# Side chains at the interface between a minibinder and a DUF4440 protein

The surface this minibinder covers is made mostly of beta strands and their connecting loops. Phenylalanine, methionine and tryptophan side chains form a hydrophobic patch on the strands, while nearby aspartates and asparagines offer negative charge and hydrogen bonds. The surface belongs to a DUF4440 domain-containing protein from Hyphomicrobiales, and the 72-residue binder meets it with a helix and a short stretch of strand and loop.

Target sequence: MYRRTAGLFLFTTLILATLPAAAQSDDTVRDRIEALHGNAEGFAEPFRRLADAMRDGDAVRIAELCDYPLRVNANGESYDVQTAEDFVNNFDALLMQETRDAIAAQSYGALFVNSDGVMLADGAVWMSAVCDDDDCSTSHWAVIGINN

Starting binder: MNVPPAPEDYGGVKGKLFQEGDLVYIRAVKESDVPEEEALILLEFVIRRALKRYPGLREEEIVVQLYDEDDV

Modelled complex:
């Protein structure tokens, strides 16, 4: 009598809605890093190391990922941190727990990328490809700014 | 009149967040080669940070002033 089968229609729609969005977010970020800065593969490890160091609260590993002098905004004050040693010695004053937690939770696919670099945690941390020499013939990814 | 403290850099938008009375001001300068659409996206991030930085702050208590670098 009745041969209406709606199950196939709903099942097909559900499958299509879930797969493309997740895969394209990571690929979109990687492609933007490569297009705007190059060396997107070279960004992934510093990003992962930073997230791990932030989760662990490891001042030494975080300091090793920064470029100096480092601009830090904290507690309504602006600091230019000159060395990794100064960063480590003043860690709790320079990097708030909320910032560390936000960076540790940052997913790759949610990164904002523009010509100035990669923004983490809604602007709390900026990473950029820093020139190794005056000609910028080689570069490395590092934290260039912290806005607590 | 007086220039606020050094701006925070948001990758193509440089902005200052300061409280005056019950309001928080975001005074931002967009770099001339940044598209306006991108500058508005960056400003949304600055607004979200202002809400985190000032506990109890409401969005209607934020005043945003965006200028183009060429006009400054």
């Amino acid at each position: 009598m009745y041969r209406r089968t709606a199950g196939l229609f709903l099942f097909t729609t559900l499958i299509l809605a879930t797969l493309p969005a997740a895969a394209q977010s990571d690929d979109t970020v990687r492609d933007r890093i490569e297009a705007l800065h190059g060396n997107a593969e070279g960004f992934a490890e510093p990003f992962r190391r930073l997230a791990d160091a932030m989760r662990d609260g490891d001042a030494v590993r975080i300091a090793e990922l920064c470029d100096y002098p480092l601009r830090v905004n904290a507690n309504g004050e602006s600091y230019d941190v000159q060395t990794a040693e100064d960063f480590v010695n003043n860690f709790d004053a320079l990097l708030m727990q909320e910032t560390r937690d936000a960076i540790a939770a940052q997913s790759y696919g949610a990164l904002f990328v523009n010509s100035d670099g990669v923004m983490l945690a809604d602007g709390a941390v900026w990473m950029s490809a820093v020139c190794d020499d005056d000609d910028c013939s080689t570069s490395h990814w590092a934290v260039i700014g912290i806005n607590n | 009149m007086n220039v606020p403290p050094a701006p925070e850099d948001y990758g193509g938008v440089k902005g200052k967040l300061f409280q005056e009375g019950d309001l928080v001001y975001i005074r931002a300068v967009k770099e001339s080669d940044v598209p306006e659409e991108e500058a508005l996206i960056l400003l949304e991030f600055v607004i979200r940070r202002a809400l985190k930085r000032y506990p109890g702050l409401r969005e209607e208590e934020i005043v945003v002033q965006l200028y183009d670098e060429d006009d400054v």

In the starting design, the binder's helix lays Ile41, Leu42 and Phe45 across the target's Phe112, Met119 and Trp126. Further along the helix, Arg48, Arg49 and Lys52 gather around the target's Asp122. The binder's loop from Tyr10 to Gly12 meets the target's Asn114, Asp116 and Gly123.

The trials form a ranked series of variants, each made from and compared with the best design so far, called the baseline. All structures and outcomes here come from computed models of the interface, and none is measured in an experiment.

Trial 1. The mutation is Arg53 to Tyr, in the binder's helix, where the arginine only grazes the target's Asn148. Predicted binding is weaker, and the starting design remains the baseline. The variant cannot be placed on the target with confidence, so there are no new contacts to read. One possibility is that a flexible, positively charged side chain suits this spot better than a rigid ring.

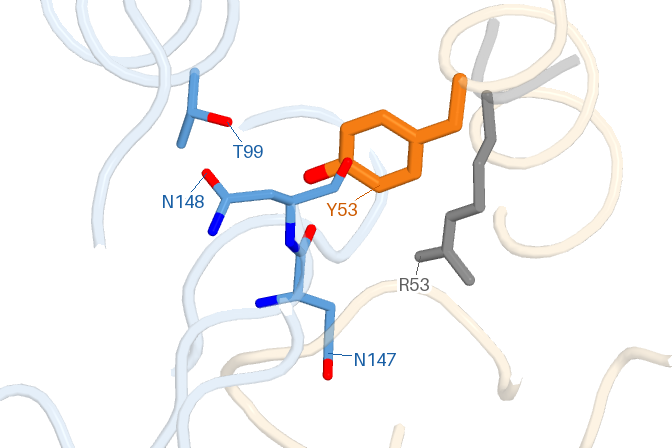
Arg53 to Tyr near the target's Thr99, Asn147 and Asn148, with the old side chain in gray, the new one in orange and target residues in blue. Dashes in these pictures mark polar contacts in a single prediction; the description keeps to bonds found in a majority of the models.

Trial 2. Leu42 to Pro changes a binder helix residue that rests against the target's Phe112 and Trp126. The variant scores below the baseline and is dropped. No reliable bound arrangement emerges, but general chemistry suggests a cause. Proline lacks the backbone NH that a helix needs for its hydrogen bonds, so it probably distorts the helix while also removing leucine's hydrophobic contact.

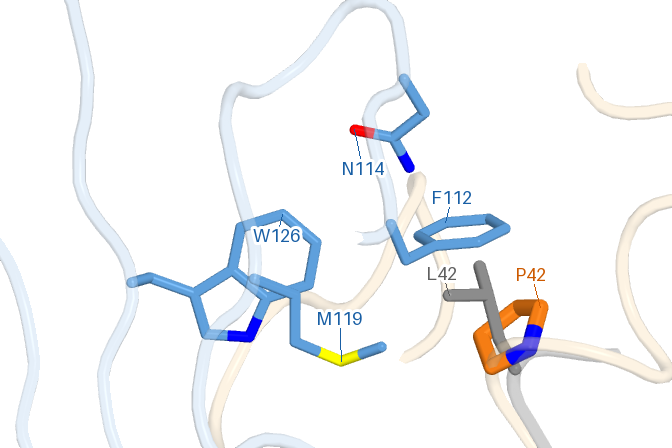
Leu42 to Pro, shown with the target's Phe112, Asn114, Met119 and Trp126.

Trial 3. Arg48 to Tyr alters a binder helix residue that forms a salt bridge with the target's Asp122. The calculation disfavors it, so Arg48 stays. Where this variant would sit is uncertain. Tyrosine can donate a hydrogen bond but has no positive charge to pair with a carboxylate, which makes loss of the salt bridge a likely explanation.

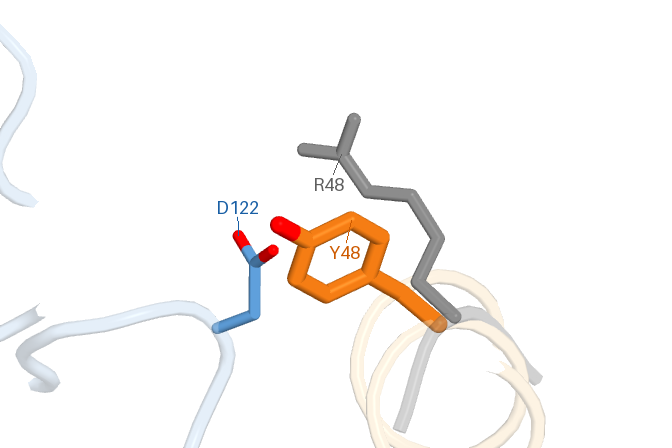
Arg48 to Tyr beside the target's Asp122.

Trial 4. Two mutations come together, Ala6 to Leu in the binder's first strand and Lys14 to Arg in its second. Neither original residue has a consistent contact with the target. The pair outperforms the baseline in silico, and both mutations are carried forward. The new side chains make no lasting contact either, so the contacts at these positions do not explain the gain, and neither mutation can be credited alone.

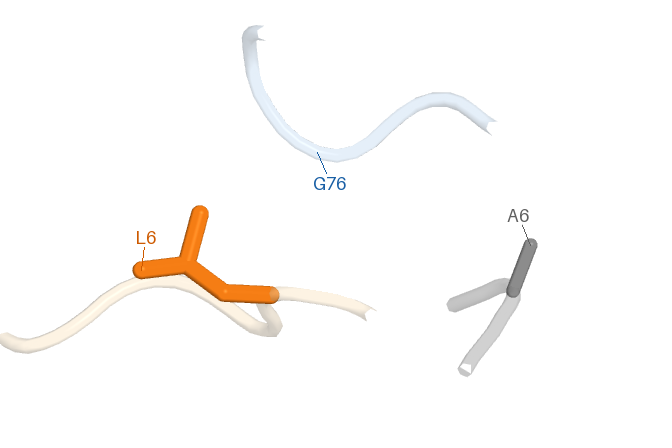
Ala6 to Leu in the binder, with the target's Gly76.

Trial 5. Tyr10 to Asp falls in the binder's loop. In the current baseline, the tyrosine nestles against the target's Met119, Asp122, Gly123 and Trp126 and hydrogen bonds to the backbone of Asp122. Predicted binding is far weaker, and the tyrosine is kept. The model finds no dependable placement for the variant. Aspartate is probably too short and polar to cover the hydrophobic patch, and it would bring negative charge close to the target's Asp122.

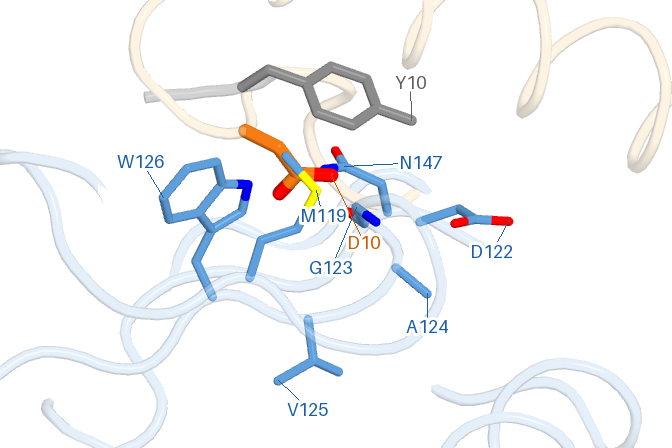
Tyr10 to Asp among the target's Met119, Asp122, Gly123, Trp126 and Asn147.

Trial 6. Glu8 to Phe replaces a residue in the binder's first strand that lightly brushes the target's Asn73 and Asn147. The mutation is expected to enhance affinity greatly, and the variant becomes the baseline. Phenylalanine makes the same faint contacts, but the binder shifts on the target. Its Tyr10 now reaches the target's Asn147, its Arg53 leans on Met96, and its Gly12 backbone regains a hydrogen bond to Asp116 seen in the starting design. In exchange, the binder's Asp9 and Glu38 lose hydrogen bonds to the target's Asn73 and Asn114, respectively, and its Leu42 leaves Phe112. The benefit therefore looks indirect, perhaps arising from better overall seating or from less negative charge facing an acidic site.

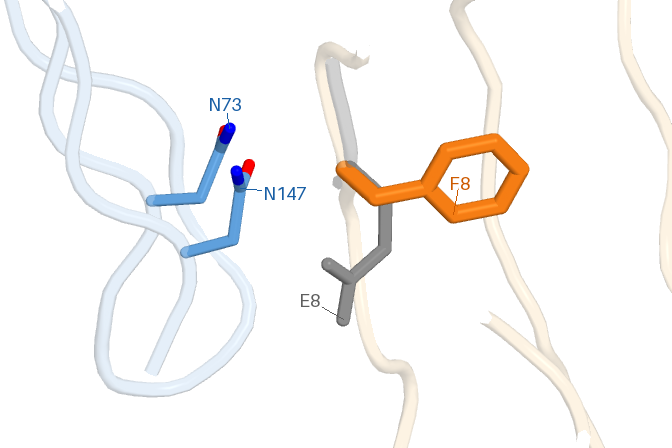
Glu8 to Phe next to the target's Asn73 and Asn147.

Trial 7. Gln65 to Glu adds a negative charge in the binder's fourth strand, where the glutamine has no regular partner on the target. The variant scores about level with the baseline and is not adopted. Although the binder's position shifts, the glutamate finds no partner either, which may be why the charge matters so little.

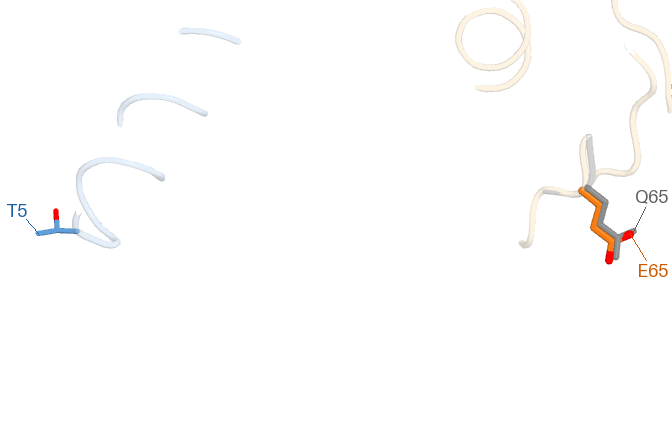
Gln65 to Glu, drawn with the target's Thr5.

Trial 8. Glu44 to Ile puts a hydrophobic side chain at a binder helix position that makes no sustained target contact. Predicted binding is essentially unchanged, and Glu44 stays. The binder moves, with the isoleucine settling against the target's Ile15 and Leu19, and the binder's Arg48 also meeting Leu19. These contacts with the target's N-terminal region look chemically reasonable, but they seem either to add little or to be offset by the movement.

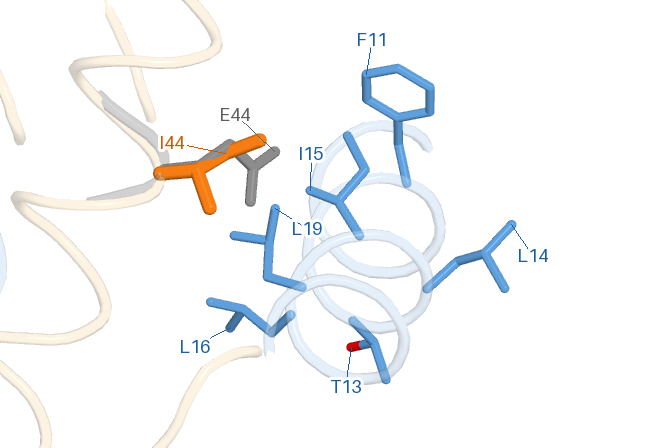
Glu44 to Ile with target residues including Phe11, Ile15 and Leu19.

Trial 9. This trial pairs Leu6 to Ala, restoring the binder's original strand residue, with Gly11 to Leu in its loop. At this stage Leu6 skims the target's Asn148, and Gly11 skims Asp116. The calculation has no real preference, so the baseline holds. The alanine loses touch with the target, while Leu11 fits against the target's Asp116, Trp126 and Ile144, and the binder's Arg53 gains a salt bridge to Glu98. However, the binder's Gly12 loses its hydrogen bond to Asp116, and its Arg49 loses both its packing against Asn147 and its bond to the Asn148 backbone. Gains and losses plausibly cancel, though the effects of the two mutations cannot be separated.

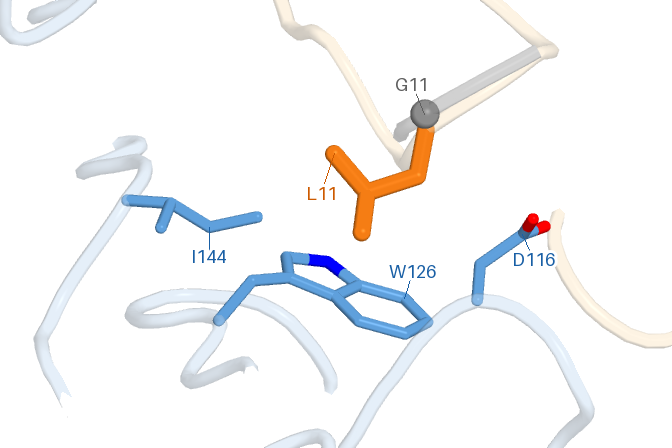
Gly11 to Leu alongside the target's Asp116, Trp126 and Ile144.

Trial 10. Pro5 to Ser changes a loop residue near the binder's N-terminus that makes glancing contact with the target's Gly76. The variant performs much like the baseline in silico and is set aside. Serine keeps the same slight contact, while the binder's Arg53 comes away from the target's Met96. Neither proline's rigidity here nor that Met96 contact appears decisive.

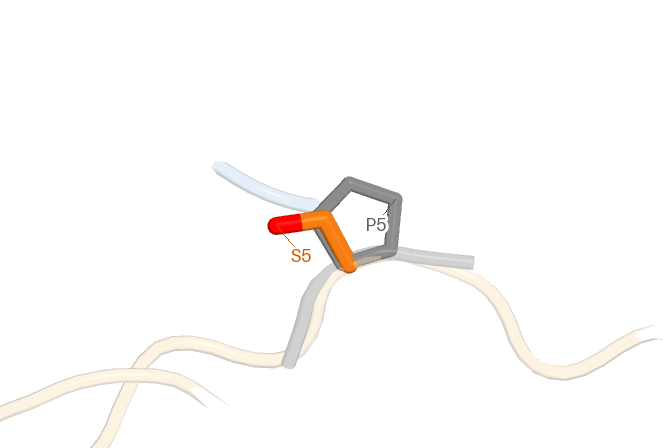
Pro5 to Ser, with no target residue close enough to be drawn.

Trial 11. Val64 to Ser swaps a branched hydrophobic residue for a small polar one in the binder's fourth strand, where the valine has no persistent target contact. Predicted affinity stays about the same, and Val64 is retained. Serine does not engage the target either, suggesting that the interface depends little on this side chain.

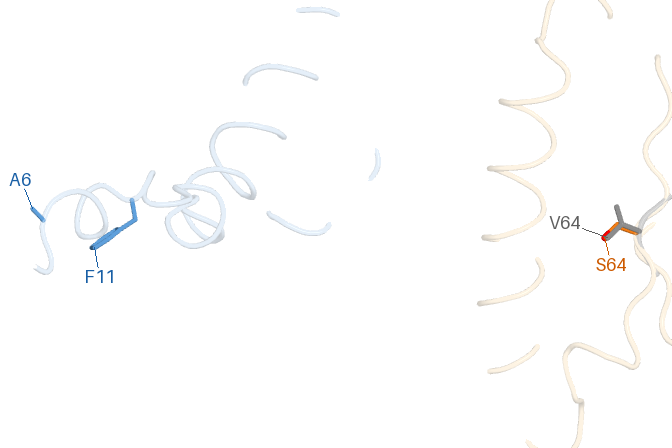
Val64 to Ser, shown with the target's Ala6 and Phe11.

Trial 12. The binder's helix takes two mutations, Glu44 to Met and Val46 to Trp. Glu44 has no stable target partner, and Val46 only just reaches the target's Asp122. Together they are expected to reduce affinity, and neither is kept. Met44 contacts the target's Leu19, while Trp46 still only grazes Asp122. The binder shifts and its Glu38 recovers a hydrogen bond to Asn114, but its Arg48 no longer lies against Asp122, and its Arg49 gives up the Asn147 packing and the Asn148 backbone bond. Disturbing these arginines may be the cost. Since isoleucine is tolerated at position 44, the bulky tryptophan is a reasonable suspect, but no variant isolates it.

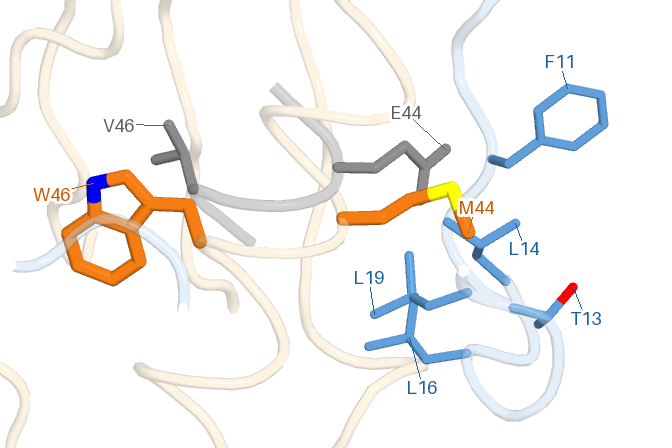
Glu44 to Met and Val46 to Trp, with the target's Phe11, Thr13, Leu14, Leu16 and Leu19.

Trial 13. Phe45 to Lys changes the binder helix residue that sits against the target's Phe112, Met119 and Asp122. The variant scores far below the baseline, so Phe45 remains. Lysine touches the same target residues, which shows how little proximity alone can say. A slender, charged chain probably covers phenylalanine and methionine much less well than an aromatic ring, even with an aspartate nearby. Elsewhere, the binder's Arg48 and Arg49 lose packing against Asp122 and Ala124, respectively, and its Glu31 approaches the like-charged Asp116. Renewed contacts from the binder's Glu38 to Asn114 and its Leu42 to Phe112 evidently do not compensate.

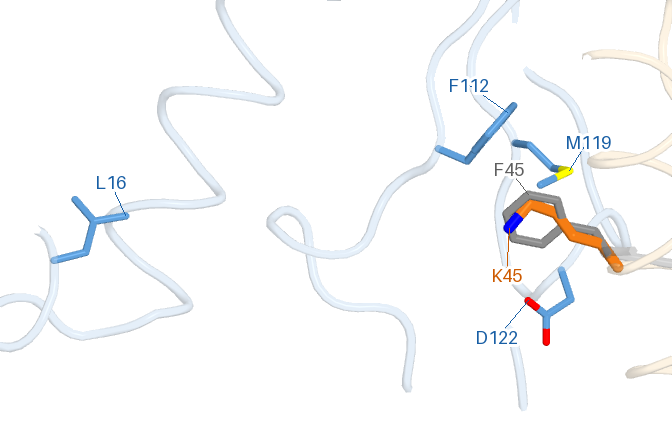
Phe45 to Lys amid the target's Leu16, Phe112, Met119 and Asp122.

Trial 14. Arg53 to His revisits a binder helix position where the arginine now rests on the target's Met96 and hydrogen bonds to the backbone of Asn148. The variant underperforms in silico, leaving the baseline as it is. Histidine holds no steady contact with the target. Together with the tyrosine in trial 1, this suggests that a largely uncharged ring cannot replace arginine's flexible reach and charged, hydrogen-bonding tip.

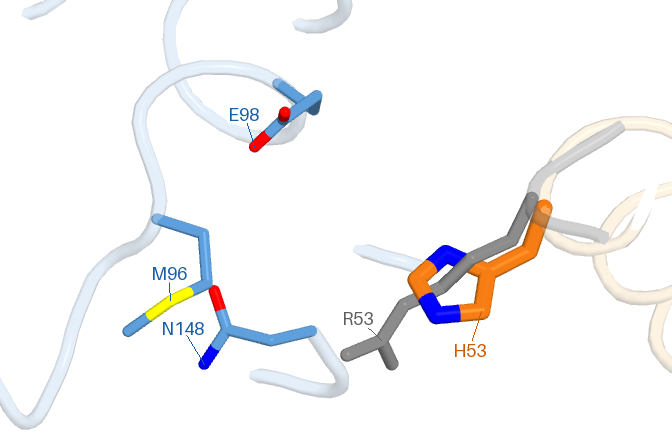
Arg53 to His near the target's Met96, Glu98 and Asn148.

Trial 15. Gly12 to Ser adds a small polar side chain to the binder's loop, where the glycine backbone hydrogen bonds to the target's Asp116. Predicted binding is stronger, and this variant becomes the baseline. Serine preserves the backbone bond and also bonds to Asp116 through its hydroxyl. The gain likely comes from reinforcing an existing interaction with a group small enough to leave neighboring contacts intact.

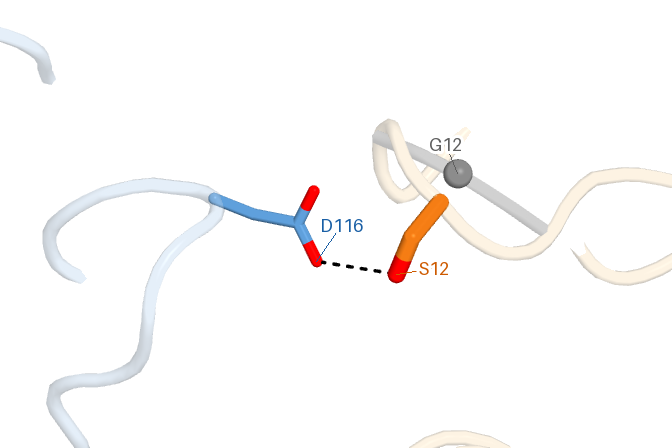
Gly12 to Ser beside the target's Asp116.

Trial 16. Pro7 to His in the binder's first strand is combined with Tyr67 to Asp in its fourth. The proline lies against the target's Asn73, Gly76 and Glu77, and the tyrosine against the target's Arg3. The calculation rates the pair about even with the baseline, and it is not carried forward. His7 keeps the Asn73 and Gly76 contacts and trades Glu77 for a hydrogen bond to the Gly76 backbone, while Asp67 loses Arg3 despite their opposite charges. Both positions may be tolerant, or a gain at one may mask a loss at the other.

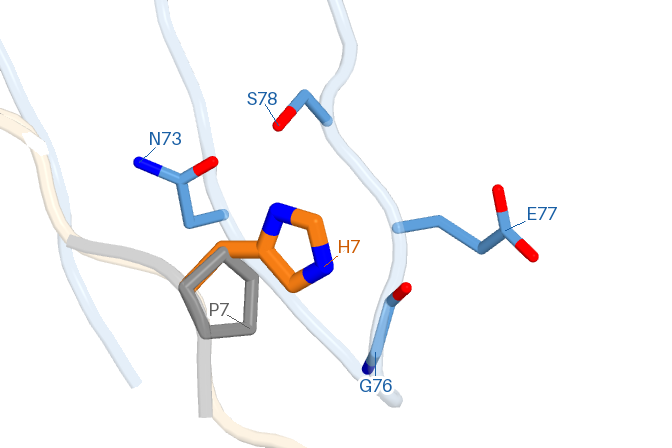
Pro7 to His with the target's Asn73, Gly76, Glu77 and Ser78.

The best design overall is the baseline from trial 15, which carries Ala6 to Leu, Glu8 to Phe, Gly12 to Ser and Lys14 to Arg. Its predicted binding is far stronger than that of the starting design, and its interface is modelled with confidence.

Final binder: MNVPPLPFDYGSVRGKLFQEGDLVYIRAVKESDVPEEEALILLEFVIRRALKRYPGLREEEIVVQLYDEDDV

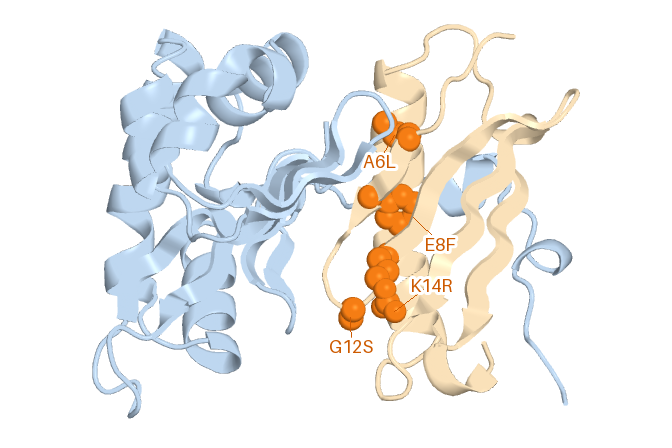
The whole final complex, with the target in pale blue, the binder in pale orange and the side chains that differ from the start as orange spheres.

For this target, the predictions favor aromatic cover over the hydrophobic patch of Phe112, Met119 and Trp126. The binder's Tyr10 and Phe45 supply it, with Ile41 and Leu42 alongside. They also favor long, positively charged side chains further along the binder's helix, where Arg48 and Lys52 pair with the target's Asp122, and Arg49 and Arg53 bond to the backbone at the target's C-terminus. Of these, only Arg48 and Arg53 are tested by mutation. A small hydrogen bond donor at binder position 12 suits the target's Asp116. Phenylalanine is strongly preferred to glutamate at binder position 8, and Leu6 and Arg14 are favored as a pair, although their own contacts do not show why.

The calculations argue against charged replacements for the binder's Tyr10 or Phe45, proline at helix position 42, rings in place of Arg48 or Arg53, and the combination of Met44 with Trp46. Extra hydrophobic contact from position 44 brings no predicted benefit, and the mutations tried at positions 5, 64 and 65 make little difference. The favored binder keeps its aromatic and basic residues seated and adds polar contacts where they do not displace existing ones.